Biochemist: The target is a plant Vam6/Vps39-like protein: MEISNLLLSLSETITFHRLPNLELVAVVSKSKGANAYAWDDRRGVLCFGRQKRVGIFRLEGGREFVEVKEFSIPDMVKSIAWCGENICLGIRKEYMILKSTSGVLSEVFPCRVAPPLVVPLPSGELLLGKVLLSFQLSIEFLRC
The starting design is a 78-residue minibinder: GWRRRPRKLTAAELEIIAGLLRRMSEQEVDPRKRIRDVATAVILAPDGVTATFRNTVTFEDGSTEVIVWPVTGHLLEQ

Computed backbone of the complex, before any changes:
Amino acid sequence: MEISNLLLSLSETITFHRLPNLELVAVVSKSKGANAYAWDDRRGVLCFGRQKRVGIFRLEGGREFVEVKEFSIPDMVKSIAWCGENICLGIRKEYMILKSTSGVLSEVFPCRVAPPLVVPLPSGELLLGKVLLSFQLSIEFLRC
Amino acid sequence: GWRRRPRKLTAAELEIIAGLLRRMSEQEVDPRKRIRDVATAVILAPDGVTATFRNTVTFEDGSTEVIVWPVTGHLLEQ
Repeated sequence: MEISNLLLSLSETITFHRLPNLELVAVVSKSKGANAYAWDDRRGVLCFGRQKRVGIFRLEGGREFVEVKEFSIPDMVKSIAWCGENICLGIRKEYMILKSTSGVLSEVFPCRVAPPLVVPLPSGELLLGKVLLSFQLSIEFLRC
Repeated sequence: GWRRRPRKLTAAELEIIAGLLRRMSEQEVDPRKRIRDVATAVILAPDGVTATFRNTVTFEDGSTEVIVWPVTGHLLEQ
């Protein structure tokens, strides 16, 4: 069943609500303390960063999140976005790509923006900020 | 590795960048002063790849601080 008109919210945990009445649909209990999350509506998958870990959950049957995978990463997640079927992470020192199936991490480039920012674009590209000098910014568009 | 080449900036992307640079400018100004307003002026170069953002921060005491951000767009692909 396709789920539409959903709103994701993060306070202590990630919660899903059906619009327009904000009916609570699901709670992702394992996301307690998450710093950032990303939702892929087309595939019905959620990822979130908590401490030095990334969790991947799938929405099953329109009402329950089931853990698919969890990976360790070298630092706390500051920003997160889907990059196709993979995950782009902004951490303290760098941007990385996490292969969602294998857990393999690869570096994209060092980050000096604090907090690092990953902005998904309608084109499917990701906008990443890279500070070159005190007041000089390179905007990197990551093609996924 | 990643291939990198110049990429033109769209008006929508300039708005996103302006928001980022506004927040970064707020972190760079005198932390002892309360901010009243931040005004942004953007000039996109003829090449469409570089832009200059001028953020004028006005404080509650009426003083100002100006931060200028040269910005360049690049595409990363494997």
How does it sit?

Structural biologist: The structures, like every effect on binding, are computed predictions rather than measurements. The binder's Pro70 to Leu76 pair backbone to backbone with the target strand running from Leu137 toward Arg143. Its first helix covers the target's Leu137, Ile139 and Phe141, while its Arg4, Arg7 and Glu77 form salt bridges with the target's Glu140, Glu125 and Arg143, respectively.

Biochemist: What happens with alanine in place of the binder's Ile16 and Ser25, and threonine in place of His74?

Structural biologist: The modelled interaction gets far weaker, with no reliable pose. His74 hydrogen-bonded to the target's Ser138 and paired with its strand, Ile16 only grazed the target, and Ser25 made no steady contact. The cause cannot be singled out.

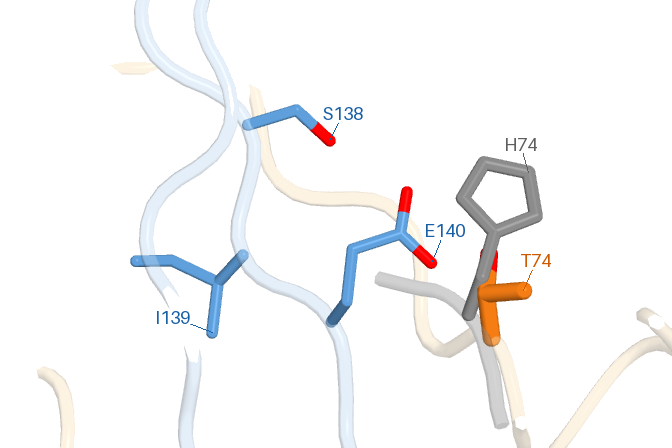
Threonine in place of His74 near the target's Ser138, Ile139 and Glu140, with the old side chain gray, the new one orange and target residues blue. Each close-up shows one of several predicted models, with close polar atoms joined by dashes; the description keeps to bonds found in a majority of the models.

Biochemist: Leucine in place of Arg7, tryptophan in place of Ile17 and valine in place of Leu75?

Structural biologist: This variant falls far behind in the prediction and finds no convincing placement. Leucine cannot keep Arg7's salt bridge, tryptophan may crowd Ile17's spot on the target's Ile139, and valine may fall short of Phe141 and Arg143, which Leu75 touched.

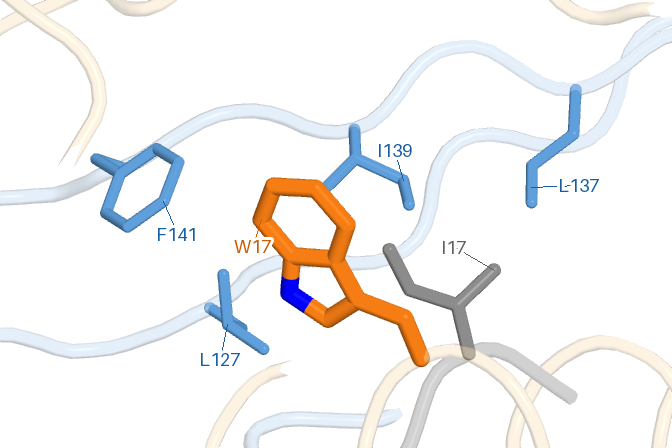
Tryptophan in place of Ile17, with the target's Leu127, Leu137, Ile139 and Phe141.

Biochemist: Isoleucine in place of Leu20, methionine in place of Leu21 and proline in place of Glu77?

Structural biologist: The modelled interaction weakens. Ile20 rests more firmly on the target's Leu117, and Met21 still meets Leu137. But proline loses the salt bridge to Arg143 and, lacking an amide hydrogen, may disturb the strand's end, where the binder's Leu76 loses its backbone bond to that arginine.

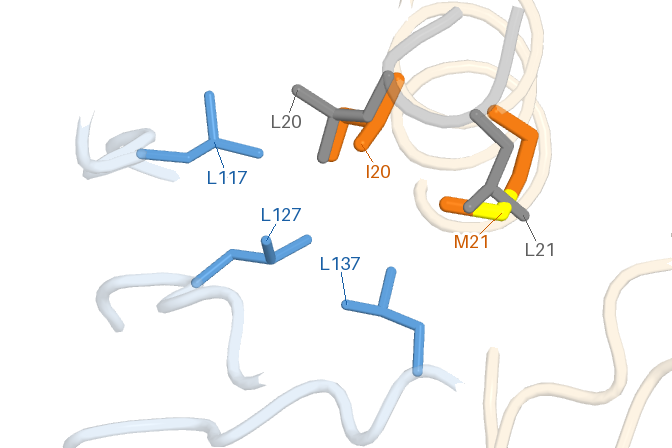
Isoleucine in place of Leu20 and methionine in place of Leu21, with the target's Leu117, Leu127 and Leu137.

Biochemist: Alanine in place of Gly73?

Structural biologist: It comes out ahead in the prediction and becomes the incumbent, the best design so far. Glycine hardly reached the target, whereas the added methyl sits against its Phe141. That packing, or a stiffer backbone, apparently outweighs losing His74's hydrogen bond to the target's Ser138.

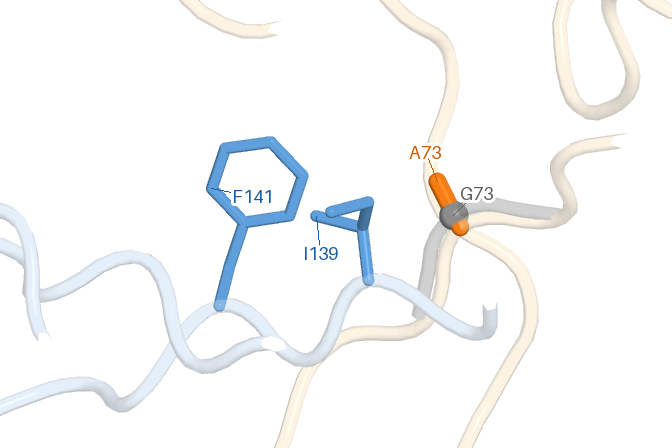
Alanine in place of Gly73, beside the target's Ile139 and Phe141.

Biochemist: On that incumbent, leucine in place of Arg7, phenylalanine in place of Leu20 and glutamine in place of Val71?

Structural biologist: The modelled interaction is much weaker, and the pose becomes uncertain. Besides removing the salt bridge, this puts a bulky ring where Leu20 met the target's Val119 and a polar amide where Val71 met Leu137. Any of these could be costly.

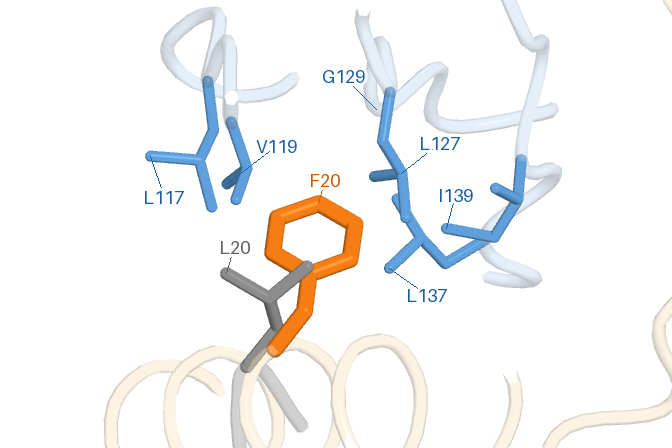
Phenylalanine in place of Leu20, near the target's Leu117, Val119, Leu127 and Ile139.

Biochemist: Tyrosine in place of both Arg7 and Leu20, with lysine in place of Leu76?

Structural biologist: The prediction puts it far behind, without a trustworthy pose. Leu76 nestled against the target's Phe109, Glu140 and Leu142, a largely greasy site that probably suits lysine poorly. The tyrosines also remove Arg7's charge and add bulk at position 20.

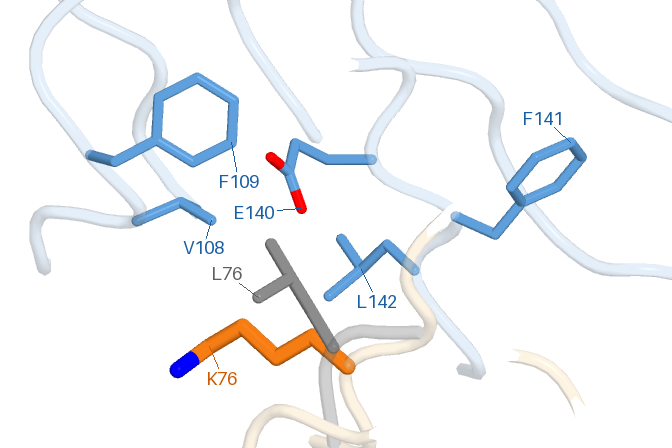
Lysine in place of Leu76, with the target's Phe109, Glu140 and Leu142.

Biochemist: Alanine in place of Glu13 and isoleucine in place of Leu76?

Structural biologist: The modelled interaction gets weaker, which the contacts don't explain. Ala13 still touches the target's Phe141 and removes a like charge near Glu125, while Ile76 keeps leucine's contacts and adds the target's Val108.

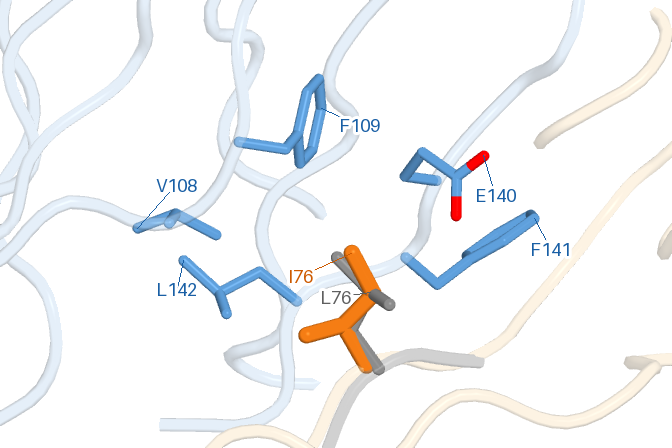
Isoleucine in place of Leu76, with the target's Val108, Phe109 and Leu142.

Biochemist: Aspartate in place of both Trp2 and Pro70?

Structural biologist: The prediction is essentially unchanged, so the incumbent stays. Trp2's packing on the target's Val108 and Leu142 disappears. Asp70 gives up proline's contact with Gln136 but gains a backbone hydrogen bond to Phe135, so the effects may cancel.

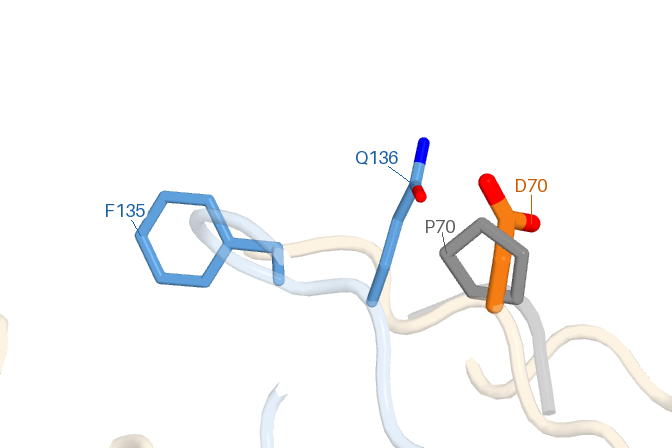
Aspartate in place of Pro70, beside the target's Phe135 and Gln136.

Biochemist: Tyrosine in place of Arg7 and phenylalanine in place of Ile67?

Structural biologist: This one lands far behind in the prediction. The rings keep the old packing, Tyr7 on the target's Phe141 and Phe67 on its Phe135, but the salt bridge to Glu125 is gone. Every variant lacking Arg7 fares very badly, suggesting its charge matters, though it is never replaced alone.

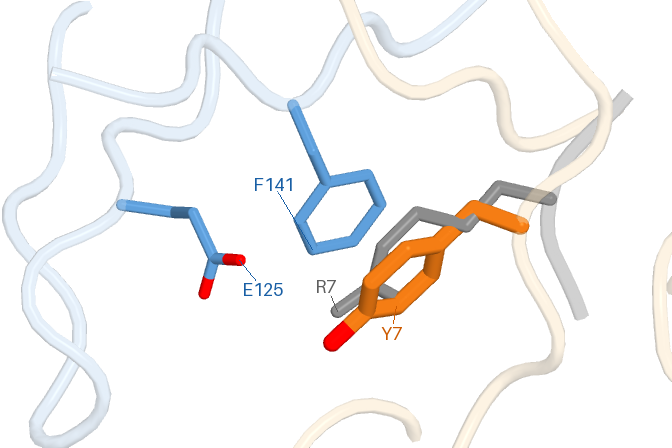
Tyrosine in place of Arg7, with the target's Glu125 and Phe141.

Biochemist: Tyrosine in place of Arg5, methionine in place of Ile16 and tryptophan in place of Glu28?

Structural biologist: A weaker modelled interaction results. Tyr5 removes a like charge near the target's Arg143, and Met16 reaches Leu121. However, Trp28 loses glutamate's contact with the target's Phe135, and the binder's Ile17 leaves Ile139, perhaps because the helix sits less well.

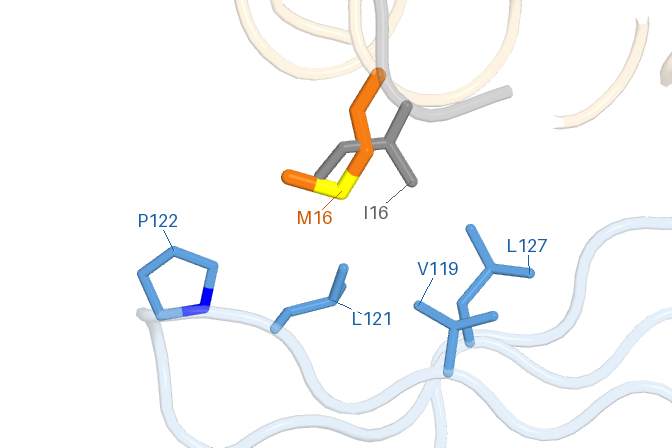
Methionine in place of Ile16, near the target's Val119, Leu121 and Leu127.

Biochemist: Arginine in place of Glu15?

Structural biologist: It draws level in the prediction and is not kept. Neither side chain steadily touches the target, which probably explains why reversing the charge matters so little.

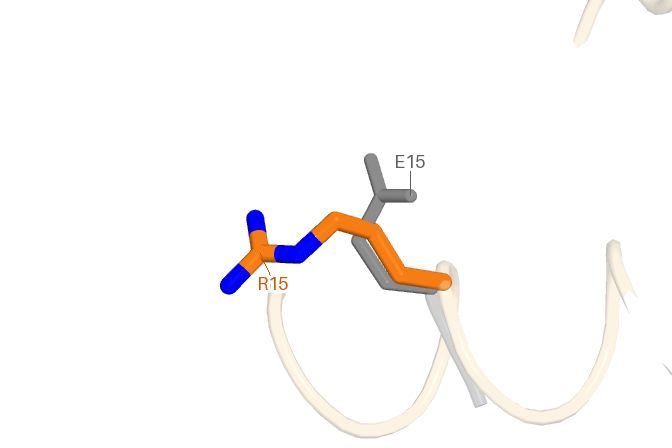
Arginine in place of Glu15, with no target residue close enough to draw.

Biochemist: Aspartate in place of Glu13, glycine in place of Met24 and arginine in place of Pro70?

Structural biologist: The modelled interaction gets stronger, making this the incumbent. The shorter Asp13 keeps the target's Phe141 without crowding Glu125's negative charge, and Met24 had little contact to lose. Arg70, like aspartate earlier, supplies the amide hydrogen proline lacks and bonds to the target's Phe135 backbone. The binder's Ile16 and Leu20 also settle onto Leu121 and Leu127. No single replacement can take the credit.

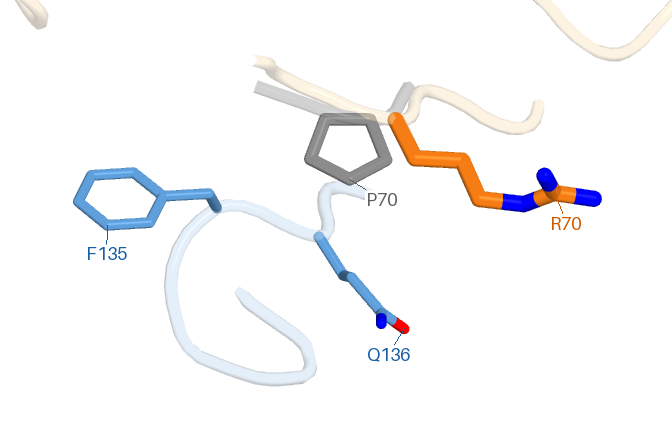
Arginine in place of Pro70, beside the target's Phe135 and Gln136.

Biochemist: Next, proline in place of Ile16 and threonine in place of His74?

Structural biologist: That comes out behind in the prediction. Thr74 keeps the strand pairing and hydrogen-bonds to the target's Glu140 rather than Ser138. Pro16 moves from the target's Leu121 to Val119, and the binder's Leu20 loses Val119 and Leu127, possibly because proline distorts the helix.

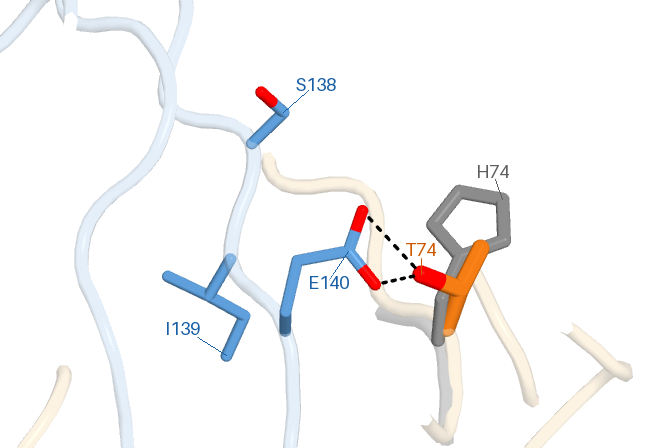
Threonine in place of His74, with the target's Ser138, Ile139 and Glu140.

Biochemist: Histidine in place of Thr50 and tyrosine in place of Val71?

Structural biologist: The modelled interaction strengthens, and both replacements join the incumbent. Position 50 stays out of contact. Valine packed on the target's Leu137 and Ile139; tyrosine keeps Ile139 and hydrogen-bonds to its backbone, while the binder's Ile17 gains Phe141 and Leu20 gains Ile139. Tyrosine is the likelier contributor, though it is not tested alone.

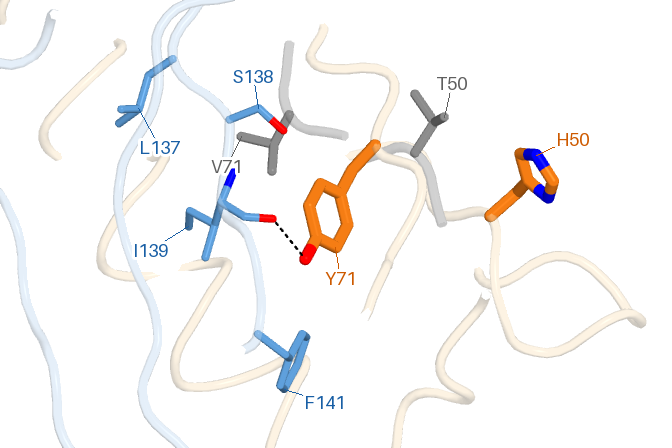
Tyrosine in place of Val71 and histidine in place of Thr50, with the target's Leu137, Ile139 and Phe141.

Biochemist: Glutamate in place of Ile17?

Structural biologist: By itself, it makes the modelled interaction far weaker and leaves no dependable pose. Ile17 lay against the target's Phe141, and burying a charge on that hydrophobic face is probably expensive.

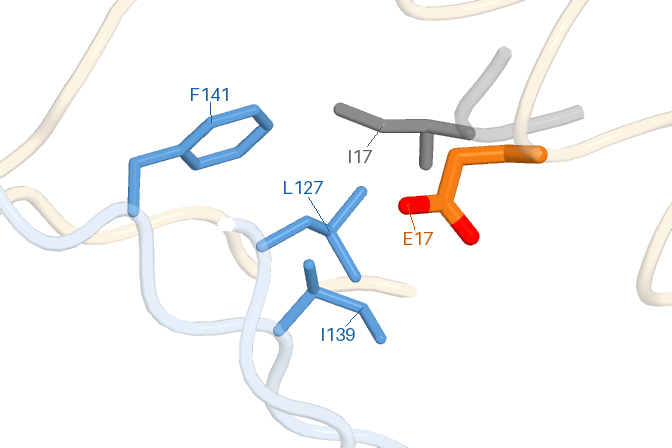
Glutamate in place of Ile17, near the target's Leu127, Ile139 and Phe141.

Biochemist: Serine in place of Glu28?

Structural biologist: It falls behind in the prediction. Glu28 by now only brushes the target's Gln136, and serine makes no steady contact. So small a loss hardly explains the result, though serine is also a poorer helix former.

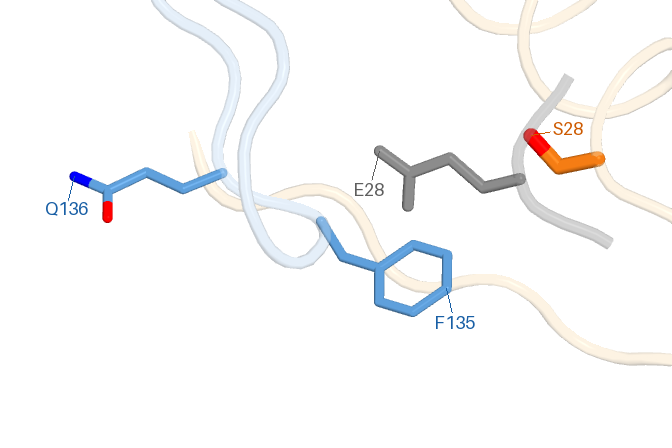
Serine in place of Glu28, with the target's Phe135 and Gln136.

Biochemist: Which design is best overall?

Structural biologist: The one carrying Asp13, Gly24, His50, Arg70, Tyr71 and Ala73, which is far ahead of the start in the prediction and has a confidently modelled interface: GWRRRPRKLTAADLEIIAGLLRRGSEQEVDPRKRIRDVATAVILAPDGVHATFRNTVTFEDGSTEVIVWRYTAHLLEQ

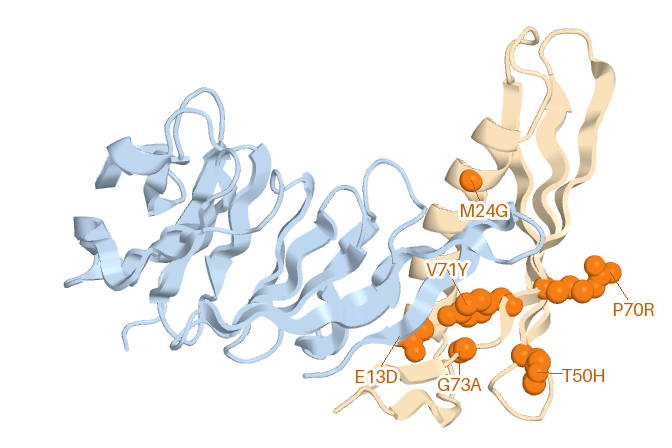
The final complex, target pale blue and binder pale orange, with side chains that differ from the start as orange spheres.

Biochemist: What does this target want from a binder?

Structural biologist: The predictions favor backbone pairing with its strand, anchored by the binder's His74 and Leu76, with hydrophobic cover alongside. The binder's Leu9, Ile17 and Leu75 gather on the target's Phe141, Ile16 and Leu20 cover the patch around Val119 and Leu121, and Leu76 sits against Phe109 and Leu142. They prefer alanine to glycine at binder position 73, and apparently tyrosine, which both packs and hydrogen-bonds, at 71. At the rim, they favor keeping Arg7 opposite the target's Glu125 and Glu77 opposite its Arg143.

The clearest things to avoid are glutamate at binder position 17 and serine at 28. Judging only from combined replacements, the predictions also discourage losing Arg7, aromatic rings at 20, lysine at 76, and proline at 16 or 77.